# Reshaping an antibody against a DUF503 protein

The target was a DUF503 domain-containing protein from unclassified Chloroflexota.

Target sequence: MALCYIEIKIDLPFAQNLKDKRSILTSISSRISKKYNVSIAEIDFNDVWKSAKLGMAIVAQNGRIFDSMIECITVYIETTFPEIRVSIIHKEIL

Starting antibody Fv, numbered sequentially along each chain: VH: EVKLVESGGGLVKPGGSLKLSCAASGFDFDDYPMSWVRQTPEKRLEWVVSIYVLGLIFYLDSVKGRFTVSRDNARNILYLQMTSLRSEDTAMYFCARIKTYRSEYALVMDVWGAGTSVTVSS VL: DVLMTQTPLSLPVSLGDQASISCRSSQTLDDDDWNFTLDWFLQKPGQSPKLLIYKVSNRASGVPDRFSGSGSGTDFTLKISRVEAEDLGVYYCFQASFGTSTFGGGTKLEIK

Predicted starting complex, target first:
């Protein structure tokens, strides 16, 4: 059994206010969770409209799949939501 | 097998209203931005509006305030509500899917419908 | 708004000739941003436009290698190395970014 934790930074240049940001993040999180078996939470930038940091946790029997899963999730985010910018800023395998 | 089918076009008087529909099939509709593009009788193409997955919308300036794009992701339908129609809105209206080419960093209208005709005339 | 100017408006050719279509923008399009693209579409009679070239030089799926796109800054070109009858129609260049997007006025490729 293996655990992977990643932090992704999201830039939201078109967000209008904090309510708008929360709606956007809820949509992103729910769409990722619908397609992938991950746990997601906002972990920083709570009072900033145009930025967010999400933490994601992935559990698997075999750690060999983590790089491919992270790539699939990253590709999904970048192709589905071109109006945001995403970058992986931390990765840790436990 | 990606398919887009527009409907709802017709003849309408100036100042009138019309709602266009675009039925999508063969792809995961709610993961794609979409556009409306029109072609005038002079064969000029004009981009009208794009709607993105997270709700960002951009309109052509001349239709802003008169046209409203919306989407029903449960039914896979893109809409264009047109109001205060003018003679210059006379055109064939196409819907198009926007596809991301990630390696080229490109957002491209890769699939178009056949169009629905709108005529605004007295 | 970015204005796109196509020349020529009409391009009569013989089959087998090389054809060249020019598209000029009113502003520089040399942006590495995700939302930038310069595309070419072909519209055959009675059909909707079809994607031919995206992001200056990339051929869409199924497009023959006799089509090539090039350019940078404000000047862009579509070339057809050997015109075939199926290539006849109206060619449109198109620029897109987040915000407004614009088409060129079109170039009709037709037989002499």
């Amino acid at each position: 059994m293996a655990l992977c934790y990643i932090e992704i930074k999201i830039d939201l240049p078109f967000a209008q206010n904090l309510k708008d940001k929360r709606s956007i993040l809820t949509s992103i999180s729910s769409r990722i969770s619908k397609k992938y078996n991950v746990s997601i939470a906002e972990i920083d930038f709570n009072d900033v409209w145009k930025s967010a940091k999400l933490g994601m946790a992935i559990v698997a029997q075999n750690g060999r799949i983590f790089d491919s899963m992270i790539e699939c999730i990253t590709v999904y985010i970048e192709t589905t939501f071109p109006e945001i910018r995403v970058s992986i800023i931390h990765k840790e395998i436990l | 097998e990606v398919k887009l089918v527009e409907s709802g076009g017709g003849l309408v008087k100036p100042g009138g209203s019309l709602k266009l529909s675009c039925a999508a099939s063969g792809f995961d509709f709610d993961d794609y931005p979409m556009s409306w593009v029109r072609q005038t009788p002079e064969k000029r193409l004009e981009w009208v509006v794009s709607i993105y997955v997270l709700g960002l919308i951009f309109y052509l300036d001349s239709v802003k305030g008169r046209f409203t794009v919306s989407r029903d992701n449960a039914r896979n339908i893109l809409y264009l509500q047109m109001t205060s129609l003018r003679s210059e809105d006379t055109a064939m209206y196409f819907c198009a899917r926007i596809k991301t080419y990630r390696s080229e960093y490109a957002l491209v209208m890769d699939v178009w419908g056949a169009g629905t005709s709108v005529t605004v005339s007295s | 708004d970015v204005l796109m100017t196509q020349t020529p408006l009409s391009l009569p050719v013989s089959l087998g000739d090389q054809a060249s279509i020019s598209c000029r923008s009113s502003q520089t399009l040399d942006d590495d941003d995700w939302n930038f693209t310069l595309d070419w579409f072909l519209q055959k009679p009675g059909q909707s436009p079809k994607l031919l070239i995206y992001k200056v030089s990339n051929r869409a799926s199924g497009v023959p290698d006799r089509f090539s796109g090039s350019g940078s800054g404000t000047d862009f070109t579509l070339k057809i190395s050997r015109v075939e009858a199926e290539d006849l129609g109206v060619y449109y260049c198109f620029q897109a970014s987040f915000g407004t997007s614009t088409f060129g006025g079109g170039t009709k490729l037709e037989i002499k």

Every structure and outcome here came from computer prediction rather than laboratory measurement.

## The heavy-chain loops and light-chain CDR3

I'd call heavy-chain Leu54 to Met and Arg102 to Gly, with light-chain Phe98 to Leu, a heavy loser for predicted binding. Met54 kept leucine's contacts, but Gly102 gave up CDR-H3's salt bridges to target Glu71 and Glu78, and Leu98 held only target Phe14, losing Pro82 and Glu83. The lost charge pairs were plausible culprits, though no swap was isolated. The starting design remained the template.

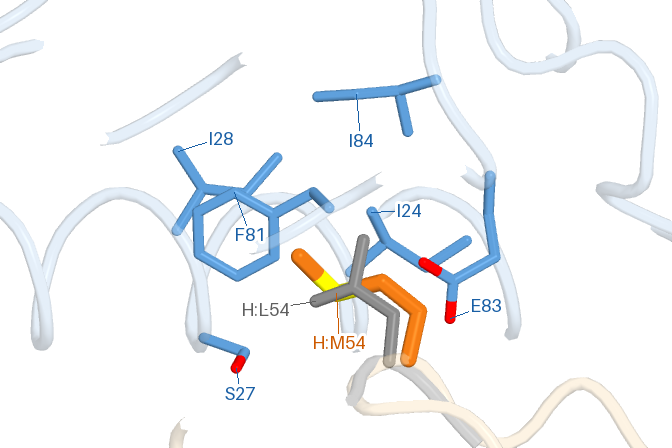
Heavy-chain Leu54 to Met near target Ile24, Ile28 and Phe81, with the old side chain gray, the new one orange and target residues blue. In every panel, a dashed line is a polar contact in that particular model; only those that persist from model to model count as bonds in the text.

If heavy-chain Leu54 to Gln and Leu56 to Ile were introduced with light-chain Phe98 to Leu, binding was predicted to weaken sharply. This mutant had no reliable docked position. Leu54 in CDR-H2 had nestled against target Ile24, Ile28 and Phe81, an oily patch that probably suited glutamine poorly.

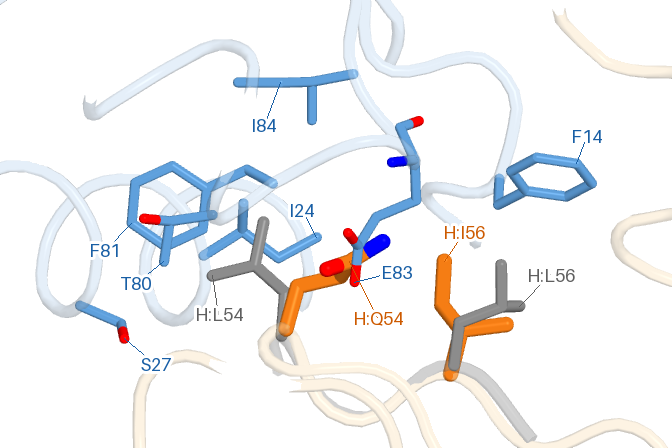
Heavy-chain Leu54 to Gln and Leu56 to Ile, overlaid on the earlier pose near target Phe14, Ile24 and Phe81.

The mutant with heavy-chain Asp31 to Leu, Phe58 to Leu and Thr100 to Arg behaved as a badly compromised binder in the prediction. Its placement was also uncertain. In the template, Asp31 in CDR-H1 paired with target Arg31 and Lys35, which leucine could not do. Phe58 lay against target Phe14, and Thr100 hydrogen-bonded to the target's Thr79 backbone.

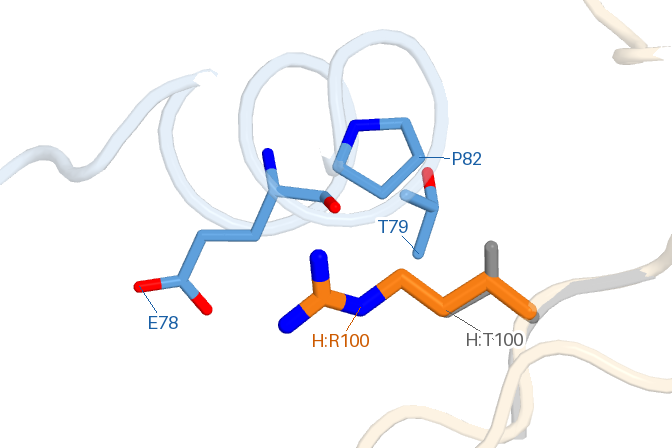
Heavy-chain Thr100 to Arg, overlaid on the earlier pose near target Glu78, Thr79 and Pro82.

When heavy-chain Tyr105 to Arg was introduced, the modelled complex was tighter. Neither side chain at this CDR-H3 position touched the target consistently, so the contacts did not explain the gain. This mutant became the template.

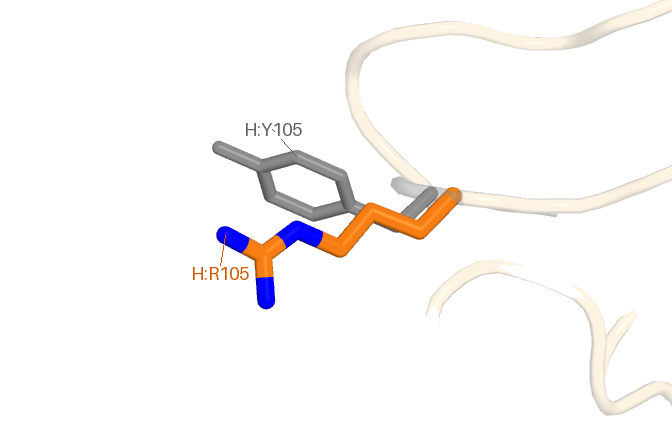
Heavy-chain Tyr105 to Arg, with no target residue close enough to draw.

## Around CDR-H2 and CDR-H1

For predicted binding, heavy-chain Val53 to Leu with Thr100 to Val was very detrimental. Val53 had fitted against target Arg31, Thr80 and Phe81. Leucine lost Phe81, despite adding a backbone hydrogen bond to target Glu83. Val100 traded its hydrogen bond for a nonpolar contact with target Pro82. Either swap could have been responsible.

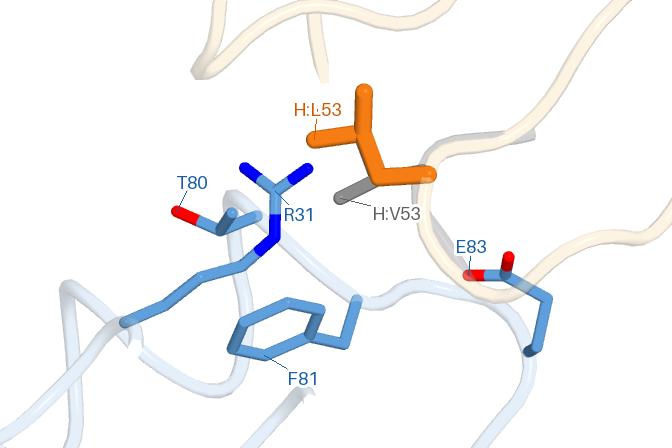
Heavy-chain Val53 to Leu beside target Arg31, Thr80, Phe81 and Glu83.

In silico, heavy-chain Leu56 to Arg left affinity about unchanged. Arginine's long stem still rested on target Phe14, but the contact with target Glu83 disappeared, as did heavy-chain Leu54's backbone hydrogen bond to it. The position seemed to tolerate a charge, and the template stayed.

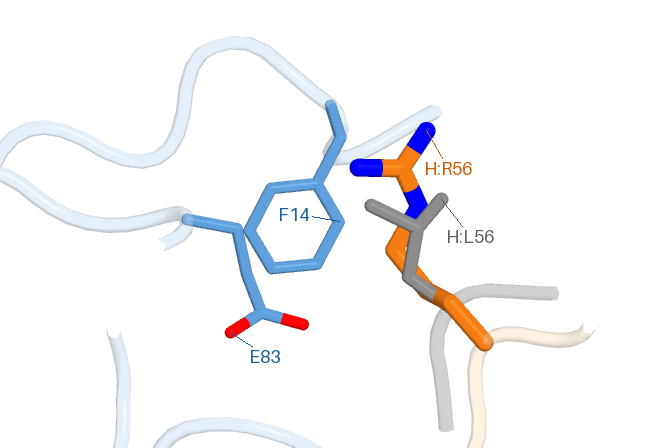
Heavy-chain Leu56 to Arg near target Phe14 and Glu83.

I'd call heavy-chain Val53 to Leu with Leu56 to Arg a loser for predicted binding. Arg56 now reached target Asp20 and the Phe14 backbone, while Leu53 lost valine's contact with target Arg31. Since Arg56 alone had been neutral, the larger residue at 53 was the likely problem.

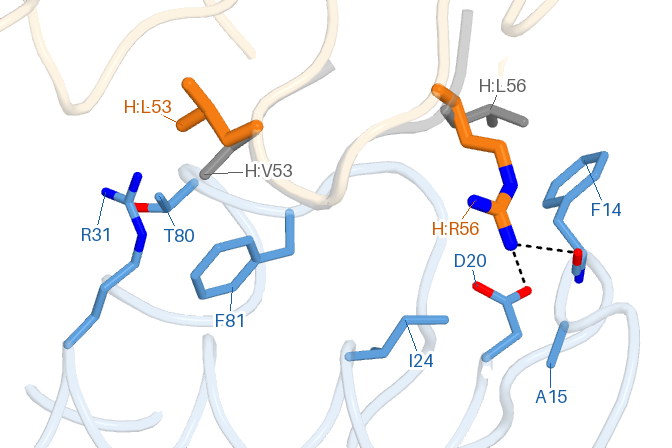
Heavy-chain Val53 to Leu and Leu56 to Arg among target Phe14, Asp20, Arg31 and Phe81.

If heavy-chain Asp31 to Tyr and Leu56 to Ile were combined with light-chain Phe98 to Leu, binding was expected to weaken greatly. Tyr31 touched only target Tyr76, forfeiting a hydrogen bond to it and salt bridges to target Arg31 and Lys35. Heavy-chain Asp28 lost Lys35 too. Ile56 kept its contacts and Leu98 shed target Pro82, so the broken charge network looked the likeliest cause.

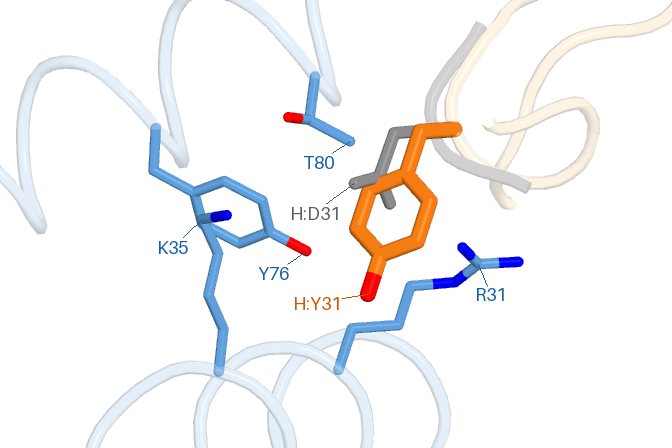
Heavy-chain Asp31 to Tyr facing target Arg31, Lys35, Tyr76 and Thr80.

The heavy-chain Val53 to Met mutant behaved as a severely compromised binder in the model. Methionine kept target Thr80 and Phe81 and gained a backbone hydrogen bond to Glu83, but lost Arg31. Made alone, this swap strengthened the inference that the site favored compact valine over longer side chains.

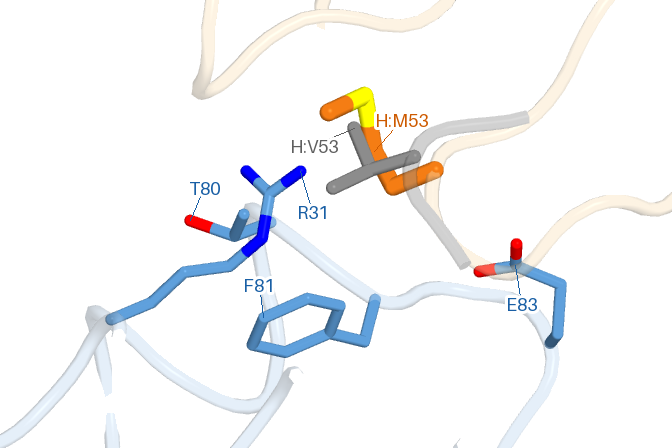
Heavy-chain Val53 to Met beside target Arg31, Thr80, Phe81 and Glu83.

When heavy-chain Tyr52 to Leu, Val53 to Gly and Leu54 to Lys were introduced, the predicted complex was far weaker. No dependable arrangement emerged. Together the swaps removed the ring lying on target Pro82 and Glu83, stripped away valine's side chain and put a charge where leucine had met target Ile28 and Phe81.

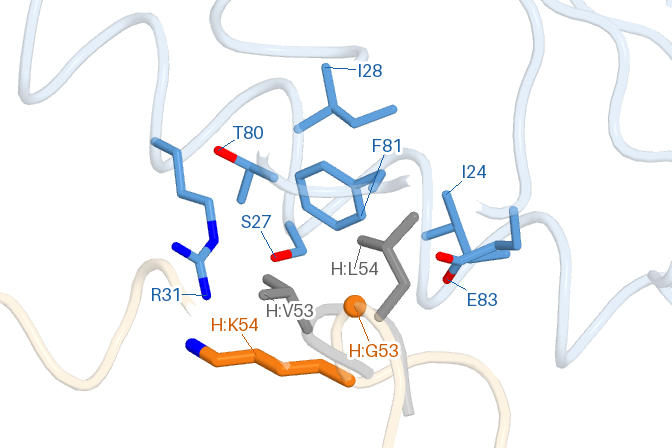
Heavy-chain Leu54 to Lys and Val53 to Gly near target Ile28, Arg31 and Phe81.

For predicted binding, heavy-chain Asp31 to Phe with light-chain Asn35 to Ile was strongly detrimental. The model could not place this mutant with confidence. Asn35 had made no lasting target contact, so suspicion fell again on losing the aspartate that paired with target Arg31 and Lys35.

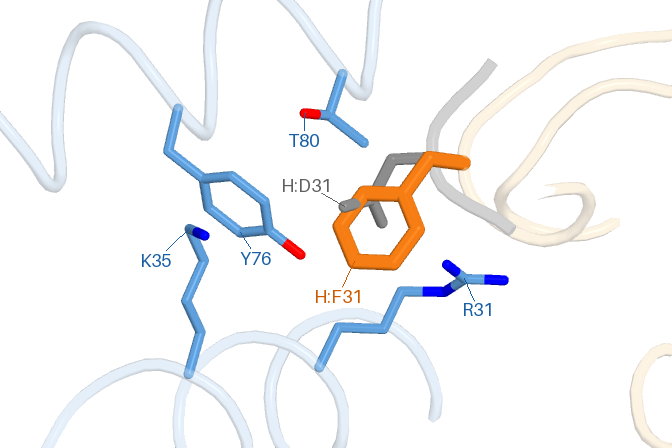
Heavy-chain Asp31 to Phe near target Arg31, Lys35 and Tyr76.

## The light-chain loops and their heavy-chain neighbors

In silico, heavy-chain Leu107 to Ile with light-chain Asp33 to Lys raised affinity. Ile107 sat on target Pro82 just as leucine had. Lys33 in CDR-L1 surrendered a salt bridge to target Arg85, while neighboring Trp34 picked up target Ile84 and Arg85. That packing may have outweighed the lost bridge, though neither swap could be credited alone. Both entered the template.

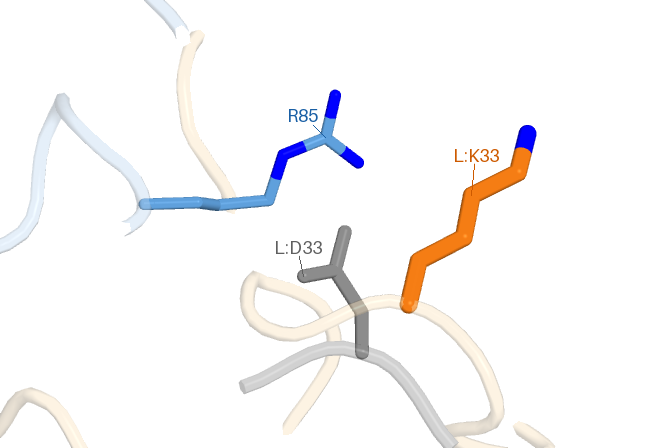
Light-chain Asp33 to Lys near target Arg85.

I'd call heavy-chain Leu56 to Arg with light-chain Phe98 to Leu a loser in the prediction. Arg56 stayed on target Phe14, but Leu98 kept only target Glu83, where the ring had also covered Phe14 and Pro82. With Arg56 neutral on an earlier template, losing the broad aromatic surface was the likelier cause.

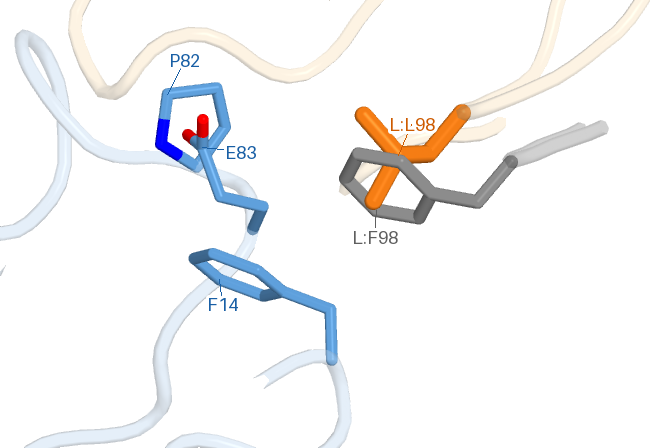
Light-chain Phe98 to Leu beside target Phe14, Pro82 and Glu83.

If heavy-chain Leu56 to Arg, Thr100 to Val and Glu104 to Thr were introduced, binding was predicted to improve. Arg56 exchanged packing on target Phe14 for a hydrogen bond to its backbone and a salt bridge with target Asp20. Val100 lost threonine's hydrogen bond but lay against both target Thr79 and Pro82. Position 104 made no persistent contact either way. The gain belonged to the trio, and all three were carried into the template.

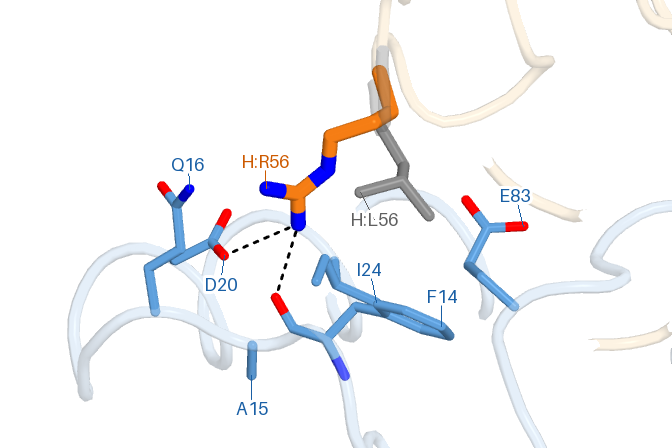
Heavy-chain Leu56 to Arg near target Phe14, Gln16 and Asp20.

## The hydrophobic patch and its charged borders

The heavy-chain Leu54 to Lys mutant behaved as a much poorer binder in the model. Lysine hydrogen-bonded to target Ser23 and touched Ile24 and Phe81, but abandoned Ile28 and Glu83. Heavy-chain Val53 also slipped off target Arg31. One polar bond apparently could not repay disturbing this nonpolar fit.

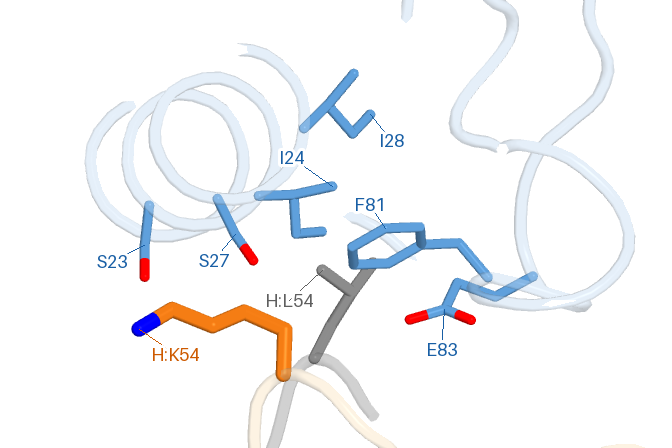
Heavy-chain Leu54 to Lys among target Ser23, Ile24, Ile28 and Phe81.

When heavy-chain Arg105 to Tyr and light-chain Lys33 to Gly were introduced, the predicted complex was essentially no different. Arg105 had sat near the similarly charged target Arg85, whereas tyrosine leaned on it and on target Glu78. Gly33 merely grazed Arg85. These friendlier-looking contacts brought no clear gain, and the template stayed.

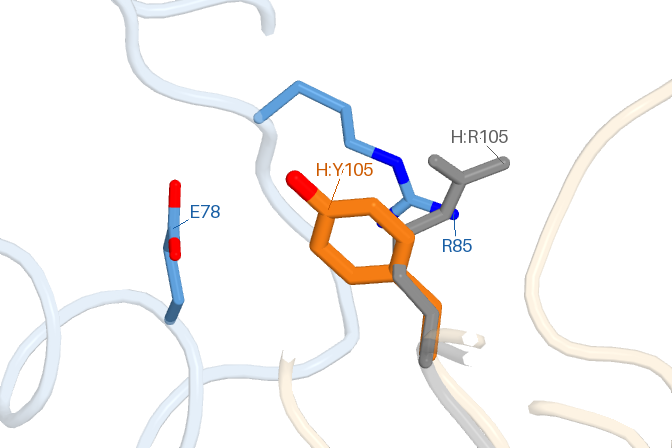
Heavy-chain Arg105 to Tyr beside target Glu78 and Arg85.

For predicted binding, heavy-chain Asp30 to Glu and Arg56 to Lys with light-chain Phe98 to Leu were detrimental. Glu30 moved its salt bridge from target Arg31 to Lys34, and Lys56 lost arginine's bonds to target Asp20 and the Phe14 backbone. Leu98 kept its contacts and added target Pro82, while light-chain Asp32 gained a bridge to target Arg85. Even conservative swaps rerouted the charge pairs, which may explain the decline.

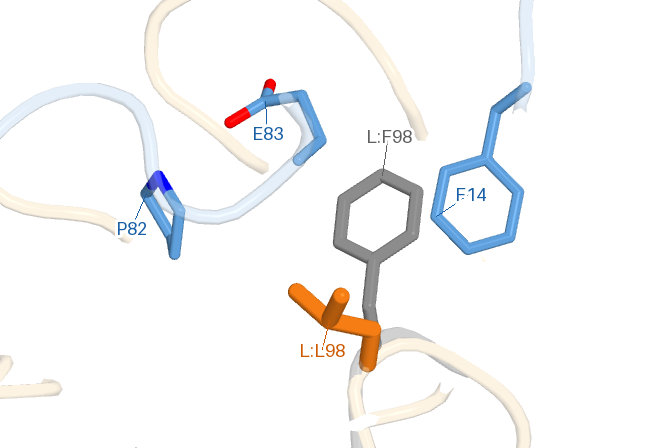
Light-chain Phe98 to Leu near target Phe14, Pro82 and Glu83.

In silico, heavy-chain Arg102 to Tyr with light-chain Phe98 to Pro lowered affinity steeply. Tyr102 lay against target Val75, Glu78 and Thr79 but could not replace the salt bridges to Glu71 and Glu78. Pro98 let go of target Phe14 and Glu83, and heavy-chain Arg56 lost its polar bonds. The damage could not be pinned on one swap.

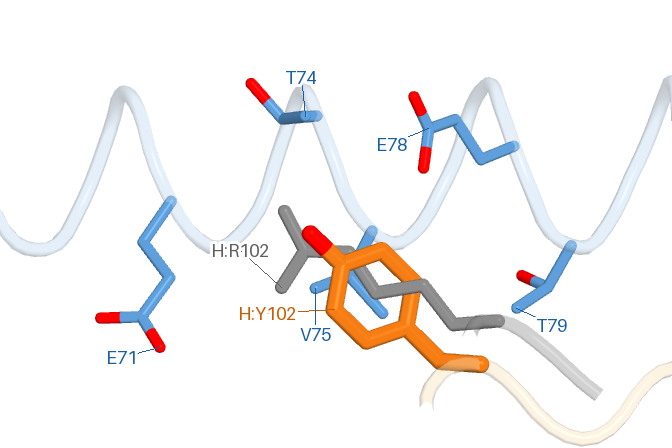
Heavy-chain Arg102 to Tyr beside target Glu71, Val75, Glu78 and Thr79.

## What the target wanted

The best design carried heavy-chain Leu56 to Arg, Thr100 to Val, Glu104 to Thr, Tyr105 to Arg and Leu107 to Ile, plus light-chain Asp33 to Lys. It was predicted to bind far better than the start, with a confidently modelled interface.

Final sequence: VH: EVKLVESGGGLVKPGGSLKLSCAASGFDFDDYPMSWVRQTPEKRLEWVVSIYVLGRIFYLDSVKGRFTVSRDNARNILYLQMTSLRSEDTAMYFCARIKVYRSTRAIVMDVWGAGTSVTVSS VL: DVLMTQTPLSLPVSLGDQASISCRSSQTLDDDKWNFTLDWFLQKPGQSPKLLIYKVSNRASGVPDRFSGSGSGTDFTLKISRVEAEDLGVYYCFQASFGTSTFGGGTKLEIK

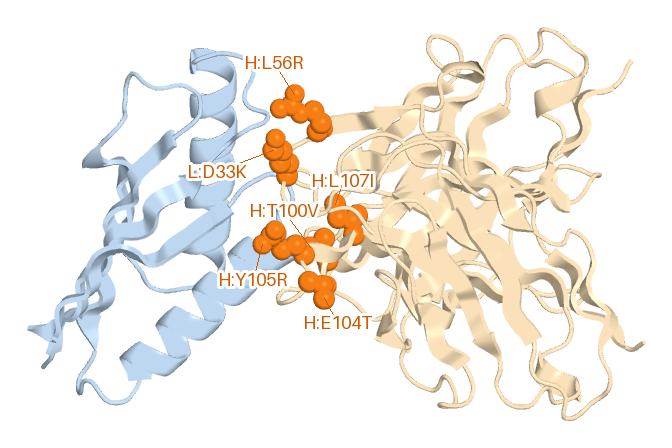
The final complex, with the target pale blue, the binder pale orange and the changed side chains as orange spheres.

The predictions favored a nonpolar center: heavy-chain Val53 and Leu54 against target Phe81 and its surroundings, heavy-chain Tyr52, Val100 and Ile107 on target Pro82, and the light-chain Phe98 ring on target Phe14 and Glu83.

Around it they favored complementary charges. Heavy-chain Asp28, Asp30 and Asp31 met target Arg31 and Lys35, and heavy-chain Arg102 met target Glu71 and Glu78. Heavy-chain Arg56 reached target Asp20, although it helped only in combination, and a salt bridge to target Arg85 appeared dispensable.

The clearest things to avoid were a longer side chain at heavy-chain 53 and a positive charge at heavy-chain 54. Every mutant that replaced heavy-chain Asp31, heavy-chain Arg102 or light-chain Phe98 also fared worse, always alongside other swaps, so the predictions favored keeping all three.